Tuning a nanobody against a thioesterase domain-containing protein

The target, a thioesterase domain-containing protein from Trichosporonaceae, or possibly one domain of it: MATETEQRQQQDTATDSRTRTMVPAVEEDTVLLARWLRRMPFAGDTFASSCRAIEAEPLPPINAKGGRDAEGWTAVYEVTVKPEWVNGMGGLHGAAAAWIVDMFTNTSINRLATDTWNPWGPSINIEMNYYAPAMIGTRLRVETVIERMGASISTCRCLISDATTGRRVAGGMHTTMRPAGRKHNPNILLLPERKKPFAKL

The starting nanobody: DVQLVESGGGVVQPGGSLRLSCVASGYNFGLYSMGWYRQAPGKEREKVAHISFFGSAFYADSAKGRFTISRDESKNTVYLQMNSLRPEDTAAYYCRARDSAKSADYWGQGTLVTVSS

In silico complex, binder last:
């Protein structure tokens, strides 16, 4: 049930240099993430096959308007580069990197939804920067940060790095706009009528 | 390798101001997100503010409108300007640096802020 991963969890409060601020994911979180990604008709299955949920800050509390004040909220995922994601030189294709930015920022935005509020909307801008190649088998760490979450516009930034070496691979910014006047639908727009699958378990 | 040293804590009356500093050494300052956390006695450590790896500042609700985080890259320093201080702001304040590419966290040893009459 996604309720465990949506709730705040006690962080390790030790005062030494290893005090954590992120809540580690459990295996169920990866199962739910993969199920969510497989529902995307464009490339969802191949990316879901190697994804992992890694960690996230506790979800911000629901505010008086029924949403969340989520600016700054950080979540981390991982995917491992598969052969079908590479360009002609054998490294991660720029379009696959853009898919990762698109879908994992979108995933982070959707995780913030409540029963009465979903900040998701269609993309109006995706900006990419490319830093280094990533070869087949590279574990990619995907960190997202909500930069802005207003009434209609959400902006989420993403850094893709080699999880082993820390080398930056790509980065991006994804801006979405919720259409005016649309009522909240707790089901994800790509899967109309679906109840909150993470929360029901 | 990475060292963080906080300063600027002290005793101040309610409504007063303090400016905390965190000097960082041993790394490229522009590659890290930097932030301030605090811990009052008997309570859990909580985020106060941070500057992300792309340079944007974010604040906890308890800090919005009163505190300002900033960085001076030429001095490898992150600041927390605290205004309109209240007794509930009394805590040890800790600087944190996070290498988002490696998920590595570094903490300073803390500086004490006491807000009392």
């Amino acid at each position: 049930m996604a309720t465990e991963t949506e709730q705040r969890q006690q962080q390790d409060t030790a005062t030494d240099s290893r005090t954590r601020t992120m809540v580690p994911a459990v295996e169920e979180d990866t199962v739910l993430l993969a199920r969510w990604l497989r529902r995307m008709p464009f490339a969802g299955d191949t990316f879901a096959s190697s994804c992992r949920a890694i960690e996230a800050e506790p979800l911000p509390p629901i505010n008086a308007k029924g949403g969340r004040d989520a600016e700054g909220w950080t979540a981390v995922y991982e995917v491992t580069v598969k052969p079908e994601w590479v360009n002609g030189m054998g490294g991660l294709h720029g379009a696959a990197a853009a898919w990762i930015v698109d879908m994992f920022t979108n995933t982070s935005i959707n995780r913030l939804a409540t029963d009465t509020w979903n900040p998701w909307g269609p993309s109006i801008n995706i900006e990419m920067n490319y830093y280094a190649p990533a070869m087949i088998g590279t574990r990619l760490r995907v960190e997202t940060v909500i930069e802005r979450m207003g009434a209609s516009i959400s902006t989420c930034r993403c850094l893709i790095s080699d999880a082993t070496t820390g080398r930056r691979v790509a980065g991006g910014m994804h801006t979405t706009m919720r259409p005016a006047g649309r009522k909240h639908n707790p089901n994800i727009l790509l899967l109309p009528e679906r109840k909150k699958p993470f929360a029901k378990l | 390798d990475v060292q963080l040293v906080e300063s600027g804590g002290g005793v101040v009356q309610p409504g007063g101001s303090l400016r905390l500093s965190c000097v960082a050494s041993g790394y490229n300052f522009g590659l890290y997100s930097m932030g301030w956390y605090r811990q009052a006695p008997g309570k859990e450590r909580e985020k106060v503010a941070h500057i992300s790896f792309f340079g944007s500042a974010f604040y906890a609700d308890s800090a919005k409108g009163r505190f300002t985080i900033s960085r001076d890259e030429s001095k490898n320093t992150v600041y927390l300007q605290m205004n309109s201080l209240r007794p509930e702001d009394t805590a040890a304040y800790y600087c944190r640096a996070r290498d988002s590419a490696k998920s590595a966290d570094y903490w300073g040893q803390g500086t004490l802020v006491t807000v009392s009459s």

The site centres on target strands where hydrophobic Val145 and Leu159 lie among charged Arg141, Glu143, Glu147 and Arg157, with loops around Thr21 and Gly166 also contributing. Every structure and binding outcome here is a computational prediction, not a measurement.

Numbering is sequential along each chain and follows no antibody scheme. Each trial mutates the best nanobody so far, called the working design.

Trial 1. Is the nanobody predicted to bind better with tyrosine in place of His50, methionine in place of Phe54 and serine in place of Arg96? In CDR2, His50 touches target Gly72, and Phe54 rests on target Val145, Glu147 and Arg157. In CDR3, Arg96 hydrogen-bonds to target Thr21.

Result: No, predicted binding is worse, with no reliable pose. Losing an aromatic contact and a hydrogen bond together may be too costly.

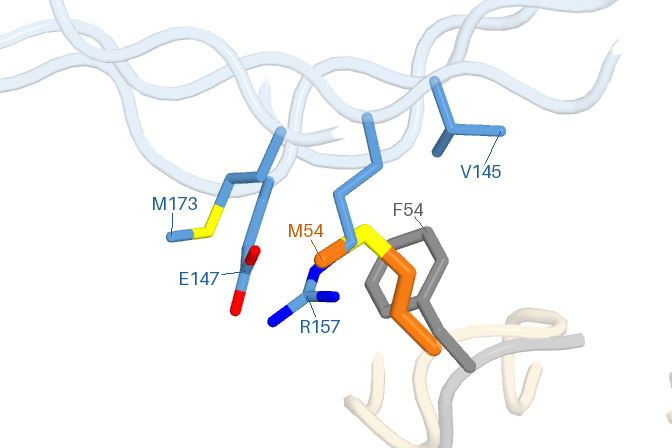
Methionine in place of Phe54, overlaid on the earlier pose near target Val145, Glu147 and Arg157, with the old side chain gray, the new one orange and target residues blue. The close-ups each come from a single predicted structure, whose polar contacts are dashed; only those that persist from model to model count as bonds in the text.

Trial 2. What is the computed verdict on lysine in place of Phe54 and tryptophan in place of Ser103? Phe54 lies against the target's Val145 patch, while Ser103 in CDR3 grazes target Glu55 and Arg141.

Result: Unfavorable, with weaker predicted binding and an uncertain placement. Lysine may be repelled by target Arg157, and tryptophan may lack room.

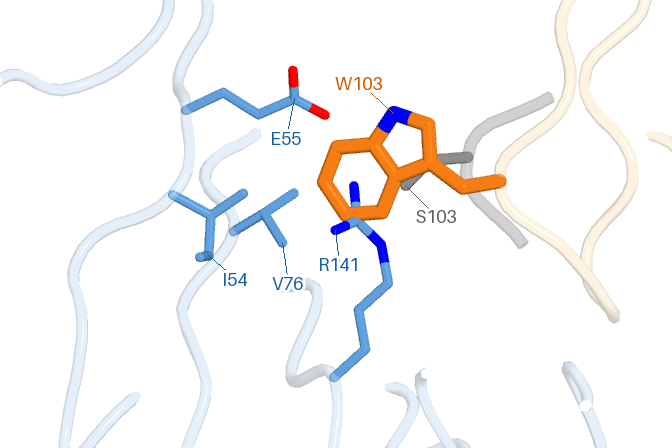
Tryptophan in place of Ser103, overlaid on the earlier pose near target Glu55 and Arg141.

Trial 3. Are glutamine in place of Ser100 and tryptophan in place of Ala101 expected to make a weaker binder? In CDR3, Ser100 brushes target Arg141 and Glu143, and Ala101 sits against target Gly166.

Result: Yes, a weaker one is predicted, and no dependable pose emerges. The larger side chains may crowd this part of the site. The starting nanobody remains the working design.

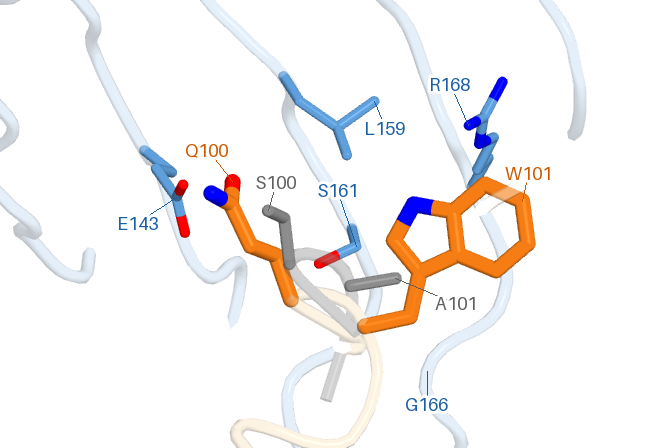
Gln100 and Trp101, overlaid on the earlier pose near target Glu143 and Gly166.

Trial 4. Is modelled binding better with asparagine in place of Tyr32, threonine in place of Ser100 and valine in place of Ala101? Tyr32 in CDR1 has no consistent contact, Ser100 skims target Arg141 and Glu143, and Ala101 meets target Gly166.

Result: Yes, predicted binding is far better, and all three mutations enter the working design. The pose shifts. Asn32 lightly touches target Arg141, Leu159 and Arg168, Thr100 leans on Arg141, and Val101 skirts the target loop from Ala163 to Gly166. Binder Phe53 gains contact with target Arg157, and binder Asp105 with target Thr21, although binder Arg98 loses its salt bridge to target Glu143. The gain may reflect better overall seating, and no single mutation can be credited.

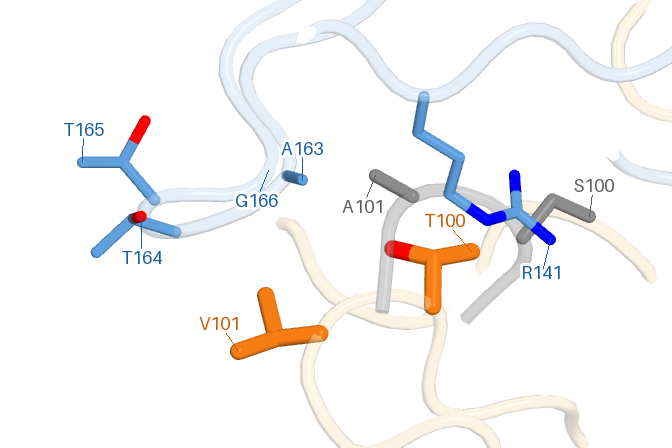
Thr100 and Val101 near target Arg141 and Ala163 to Gly166, with the old binder overlaid on the new pose.

Trial 5. How does computed binding fare with tyrosine in place of both Phe53 and Ser103, and histidine in place of Asp105? Phe53 in CDR2 nestles among target Glu143, Val145 and Arg157 to Leu159. In CDR3, Ser103 grazes target Ile54 and Glu55, and Asp105 hydrogen-bonds to target Thr21.

Result: Unfavorably, with much weaker predicted binding and no trustworthy pose. A buried hydroxyl, added bulk and broken hydrogen bonds are all possible causes.

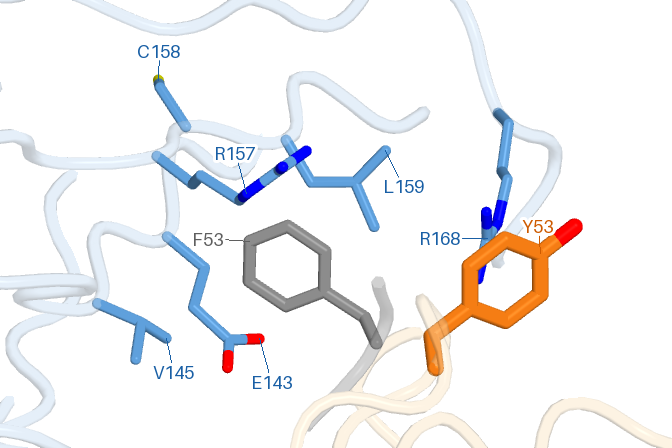
Tyrosine in place of Phe53, overlaid on the earlier pose near target Val145, Arg157 and Leu159.

Trial 6. Is modelled binding weakened by glutamate in place of Phe29 and isoleucine in place of Leu31? Neither CDR1 residue keeps a contact with the target in the working design.

Result: It is in fact predicted to be stronger, and both mutations are kept. Glu29 just reaches target Gly166, while Ile31 makes no lasting contact. Nearby, binder Asn32 gains a hydrogen bond to target Glu143 and binder Val101 settles against target Gly166, while binder Phe53 loses a backbone hydrogen bond to target Arg168. The benefit may therefore be indirect, through how the loops sit.

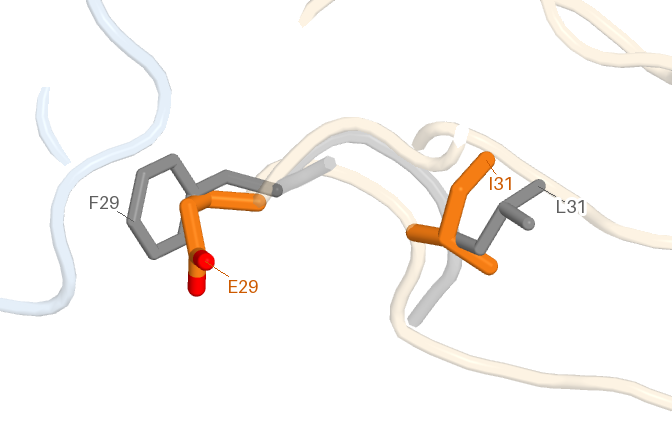
Glutamate in place of Phe29 and isoleucine in place of Leu31, with no target residue close enough to draw.

Trial 7. Is the nanobody predicted to bind better with glutamine in place of Asn32 and alanine in place of Val101? Asn32 hydrogen-bonds to target Glu143. Val101 touches target Ala163 and Gly166 and makes a backbone hydrogen bond to Arg141.

Result: No, predicted binding is far worse. In a shifted pose, Gln32 bonds to target Arg168 instead, and Ala101 only brushes the target loop. Binder Thr100 loses its hold on target Val76 and Glu143, and binder Arg98 approaches the like-charged target Arg141. The pair appears to unsettle the polar network around Glu143.

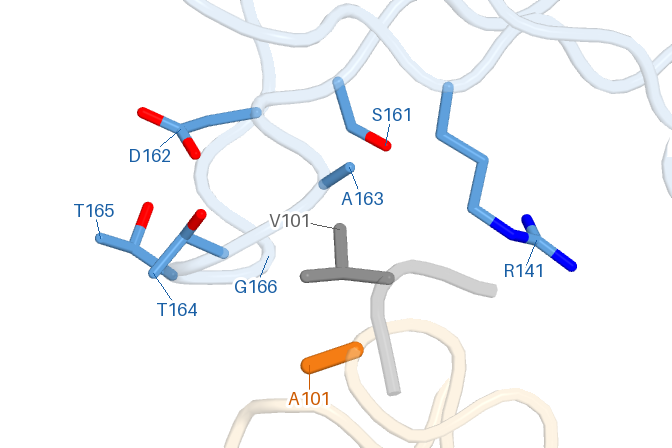
Alanine in place of Val101, near target Arg141 and Ala163 to Gly166.

Trial 8. What is the predicted verdict on phenylalanine in place of Asn32 and histidine in place of Asp105? The old residues hydrogen-bond to target Glu143 and Thr21, respectively.

Result: Unfavorable, with much weaker computed binding and an unresolved pose. Phenylalanine's ring cannot replace the bond to Glu143, and histidine may fit Thr21 poorly.

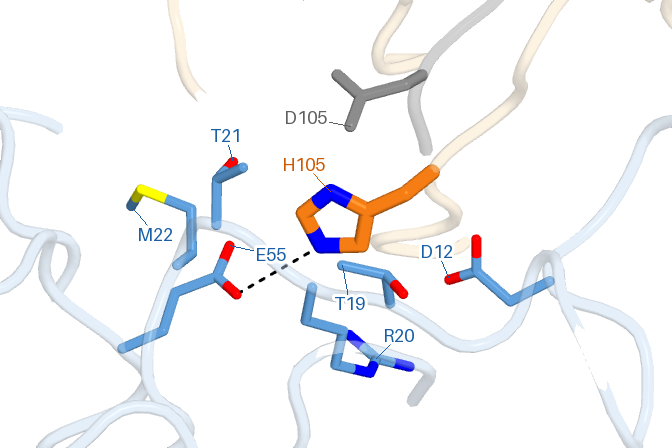
Histidine in place of Asp105, near target Thr19 to Met22.

Trial 9. Does modelled binding weaken with phenylalanine in place of Glu29, serine in place of Thr100 and alanine in place of Val101? Glu29 grazes target Gly166, Thr100 touches target Val76 and bonds to Glu143, and Val101 rests on target Ala163 and Gly166.

Result: No, it is predicted to be about equivalent, so the working design stays. Ser100 keeps the hydrogen bond to target Glu143, and both it and Ala101 keep backbone bonds to target Arg141. Phe29 brushes target Thr165 and Gly166. Binder Asp105 loses some contact with target Thr21, while binder Arg45 gains contact with target Thr19. The preserved hydrogen bonds may explain why the smaller residues suffice.

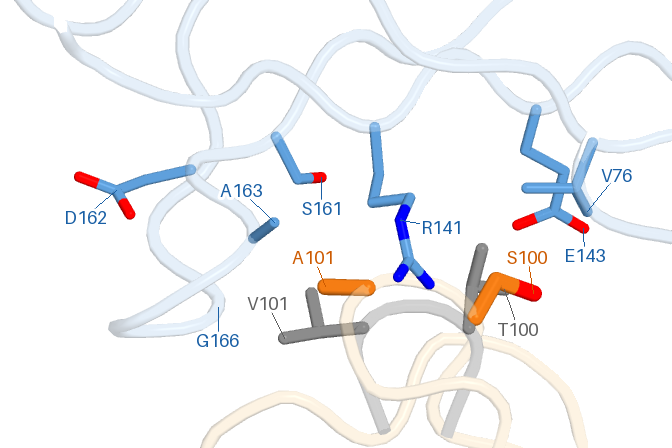
Ser100 and Ala101, near target Val76, Arg141, Glu143 and Gly166.

Trial 10. Is computed binding better with threonine in place of Asn28 in CDR1 and valine in place of Ala104 in CDR3? Neither old residue touches the target consistently.

Result: Yes, predicted binding is better, and both mutations join the working design. The new residues make no steady contact either, so the contacts do not explain the gain.

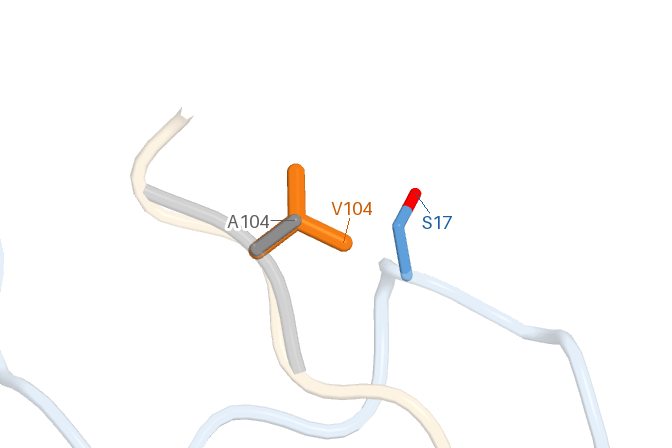
Valine in place of Ala104 near target Ser17, with the old binder overlaid on the new pose.

Trial 11. How does predicted binding fare with tyrosine in place of Phe58, tryptophan in place of Thr100 and aspartate in place of Ser103? Phe58 in CDR2 covers target Glu71, Gly72, Val145 and Glu147. Thr100 bonds to target Arg141 and Glu143, and Ser103 now bonds to target Glu55 and Arg141.

Result: Unfavorably, with far weaker modelled binding and no reliable placement. Tryptophan may be too large for its slot, and aspartate may repel target Glu55.

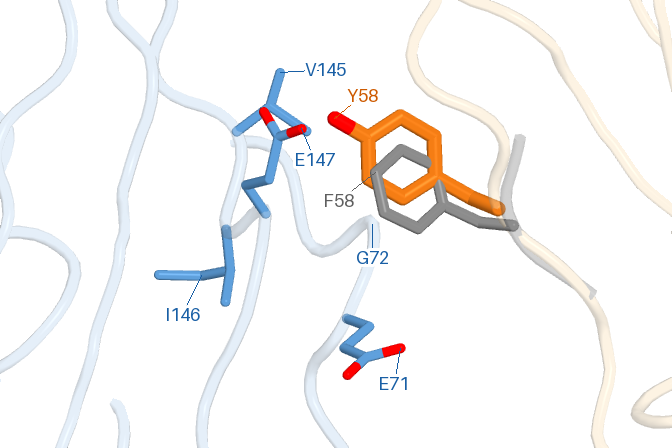
Tyrosine in place of Phe58, near target Glu71, Gly72, Val145 and Glu147.

Trial 12. Are serine in place of Asn32 and leucine in place of Phe53 expected to make a weaker binder? Asn32 bonds to target Glu143, and Phe53 spans target Glu143, Val145 and Arg157 to Leu159.

Result: Yes, a weaker one is predicted. Ser32 scarcely reaches target Glu143, and Leu53 retains only target Glu143 and Leu159, though binder Phe54 now also touches Leu159. Both replacements seem too small to reproduce the old contacts, but their effects cannot be separated.

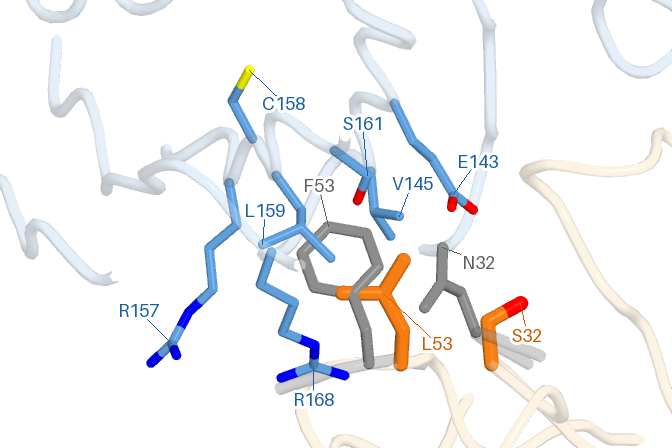
Ser32 and Leu53, near target Glu143, Val145 and Leu159.

Trial 13. Is the nanobody predicted to bind better with tyrosine in place of Asn32, asparagine in place of Phe58 and phenylalanine in place of Ser103? Asn32 bonds to target Glu143, Phe58 lies across the target's Gly72 and Val145 region, and Ser103 bonds to target Glu55 and Arg141.

Result: No, predicted binding is far worse, and the pose is uncertain. Placing rings at small polar positions while removing one from a packing position probably mismatches the surface.

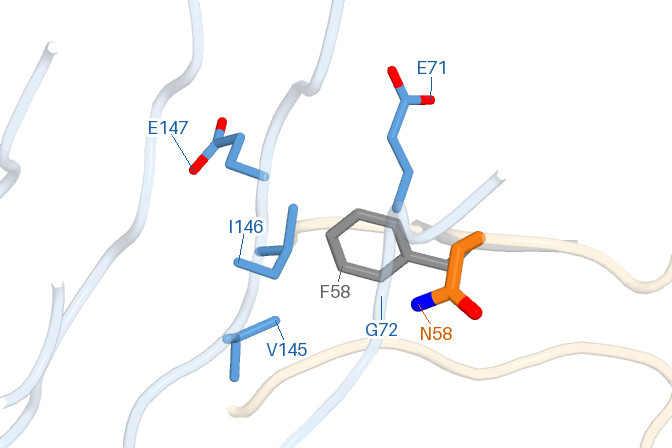
Asparagine in place of Phe58, overlaid on the earlier pose near target Glu71, Gly72 and Val145.

Trial 14. What is the computed verdict on phenylalanine in place of Glu29, tyrosine in place of Asn32 and serine in place of Thr100? Glu29 now rests on target Gly166, while Asn32 and Thr100 both bond to target Glu143.

Result: Unfavorable, with much weaker predicted binding. Phe29 touches target Gly166 and Arg167. Ser100 keeps its hydrogen bonds but loses its packing. Tyr32 lies on target Leu159 and Arg168 and bonds to the Gly166 backbone instead of Glu143. These new contacts apparently do not make up for those lost around Glu143.

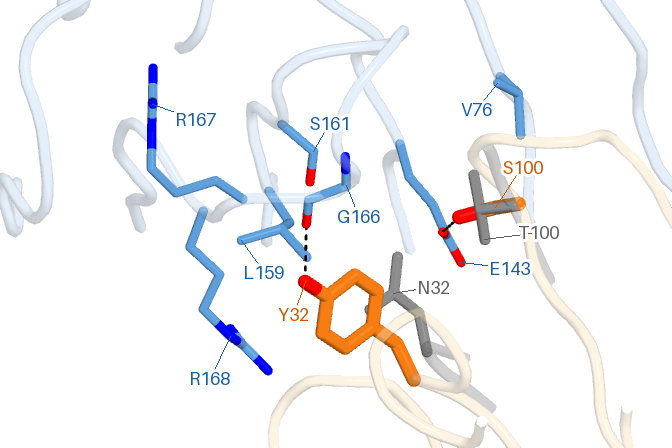
Tyr32 and Ser100, near target Glu143, Leu159, Gly166 and Arg168.

Trial 15. Is modelled binding weakened by valine in place of Ser52 and methionine in place of Phe58? In CDR2, Ser52 grazes target Val145, and Phe58 covers target Glu71, Gly72, Val145 and Glu147.

Result: Yes, it is predicted to be far weaker, with no dependable pose. Flexible methionine may be a poor substitute for a flat ring, and valine may crowd the loop.

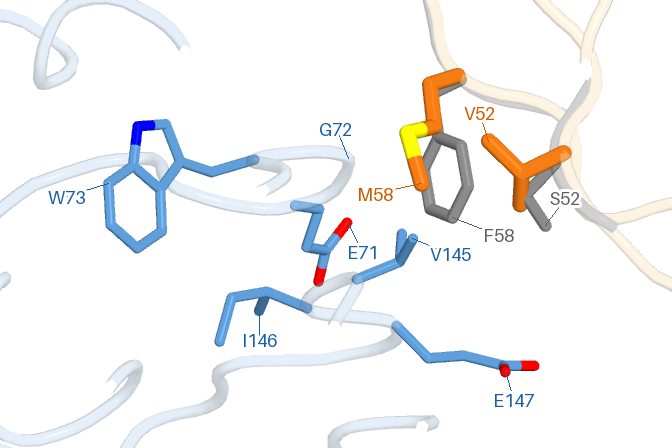
Val52 and Met58, overlaid on the earlier pose near target Gly72, Val145 and Glu147.

Trial 16. Is computed binding better with tyrosine in place of both Phe53 and Val101, and glutamate in place of Phe54? Phe53 occupies the target's Val145 and Leu159 patch, Phe54 leans on target Arg157, and Val101 meets target Arg141, Ala163 and Gly166.

Result: No, predicted binding is far worse, and no reliable pose emerges. Extra polarity in CDR2 or bulk in CDR3 may outweigh any attraction between glutamate and target Arg157.

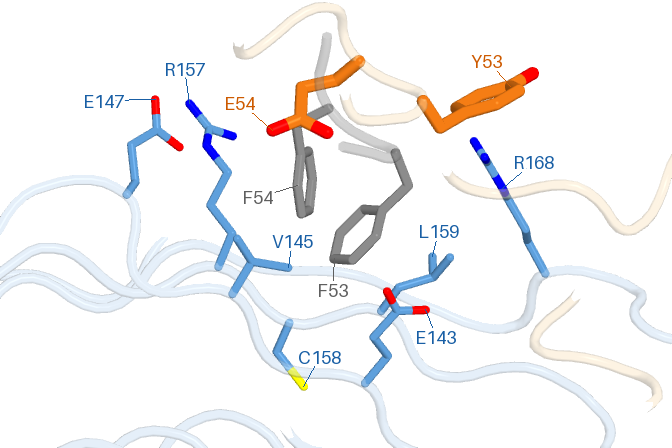
Tyr53 and Glu54, overlaid on the earlier pose near target Val145, Arg157 and Leu159.

The best design is the one from trial 10, carrying Thr28, Glu29, Ile31, Asn32, Thr100, Val101 and Val104. It is predicted to bind far better than the start, through a confidently modelled interface.

Its sequence: DVQLVESGGGVVQPGGSLRLSCVASGYTEGINSMGWYRQAPGKEREKVAHISFFGSAFYADSAKGRFTISRDESKNTVYLQMNSLRPEDTAAYYCRARDTVKSVDYWGQGTLVTVSS

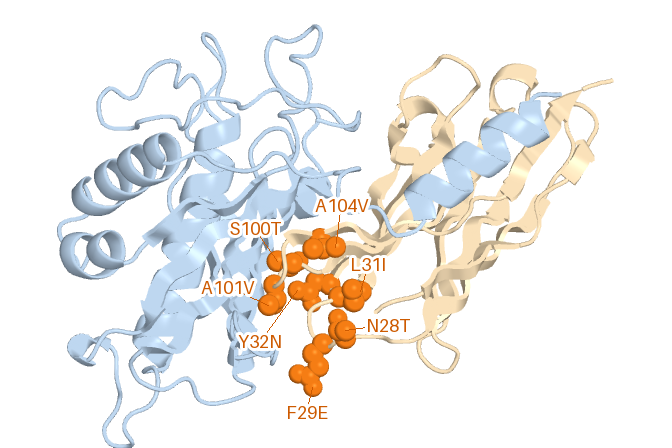
The final complex, with the target pale blue, the binder pale orange and side chains that differ from the start as orange spheres.

The predictions favor phenylalanines at binder positions 53, 54 and 58, covering the target surface around Val145, Arg157, Leu159 and Gly72. Beside them, they favor compact hydrogen-bonding side chains: Asn32 and Thr100 for target Glu143, Ser103 for target Glu55 and Arg141, and Asp105 for target Thr21. Position 101 suits a small hydrophobic residue, and Ser100 with Ala101 appears tolerable when Asn32 is present.

Binder Tyr37, Arg96, Arg98 and Trp107 hold the target loop from Thr19 to Met22, while binder Lys47 pairs with target Glu57 and binder Ser56 with target Glu147, though none is tested alone.

The predictions disfavor designs that replace Asn32 or the CDR2 phenylalanines, or that put rings at positions 100, 101, 103 or 105. Because every trial combines mutations, these preferences are inferences from recurring patterns.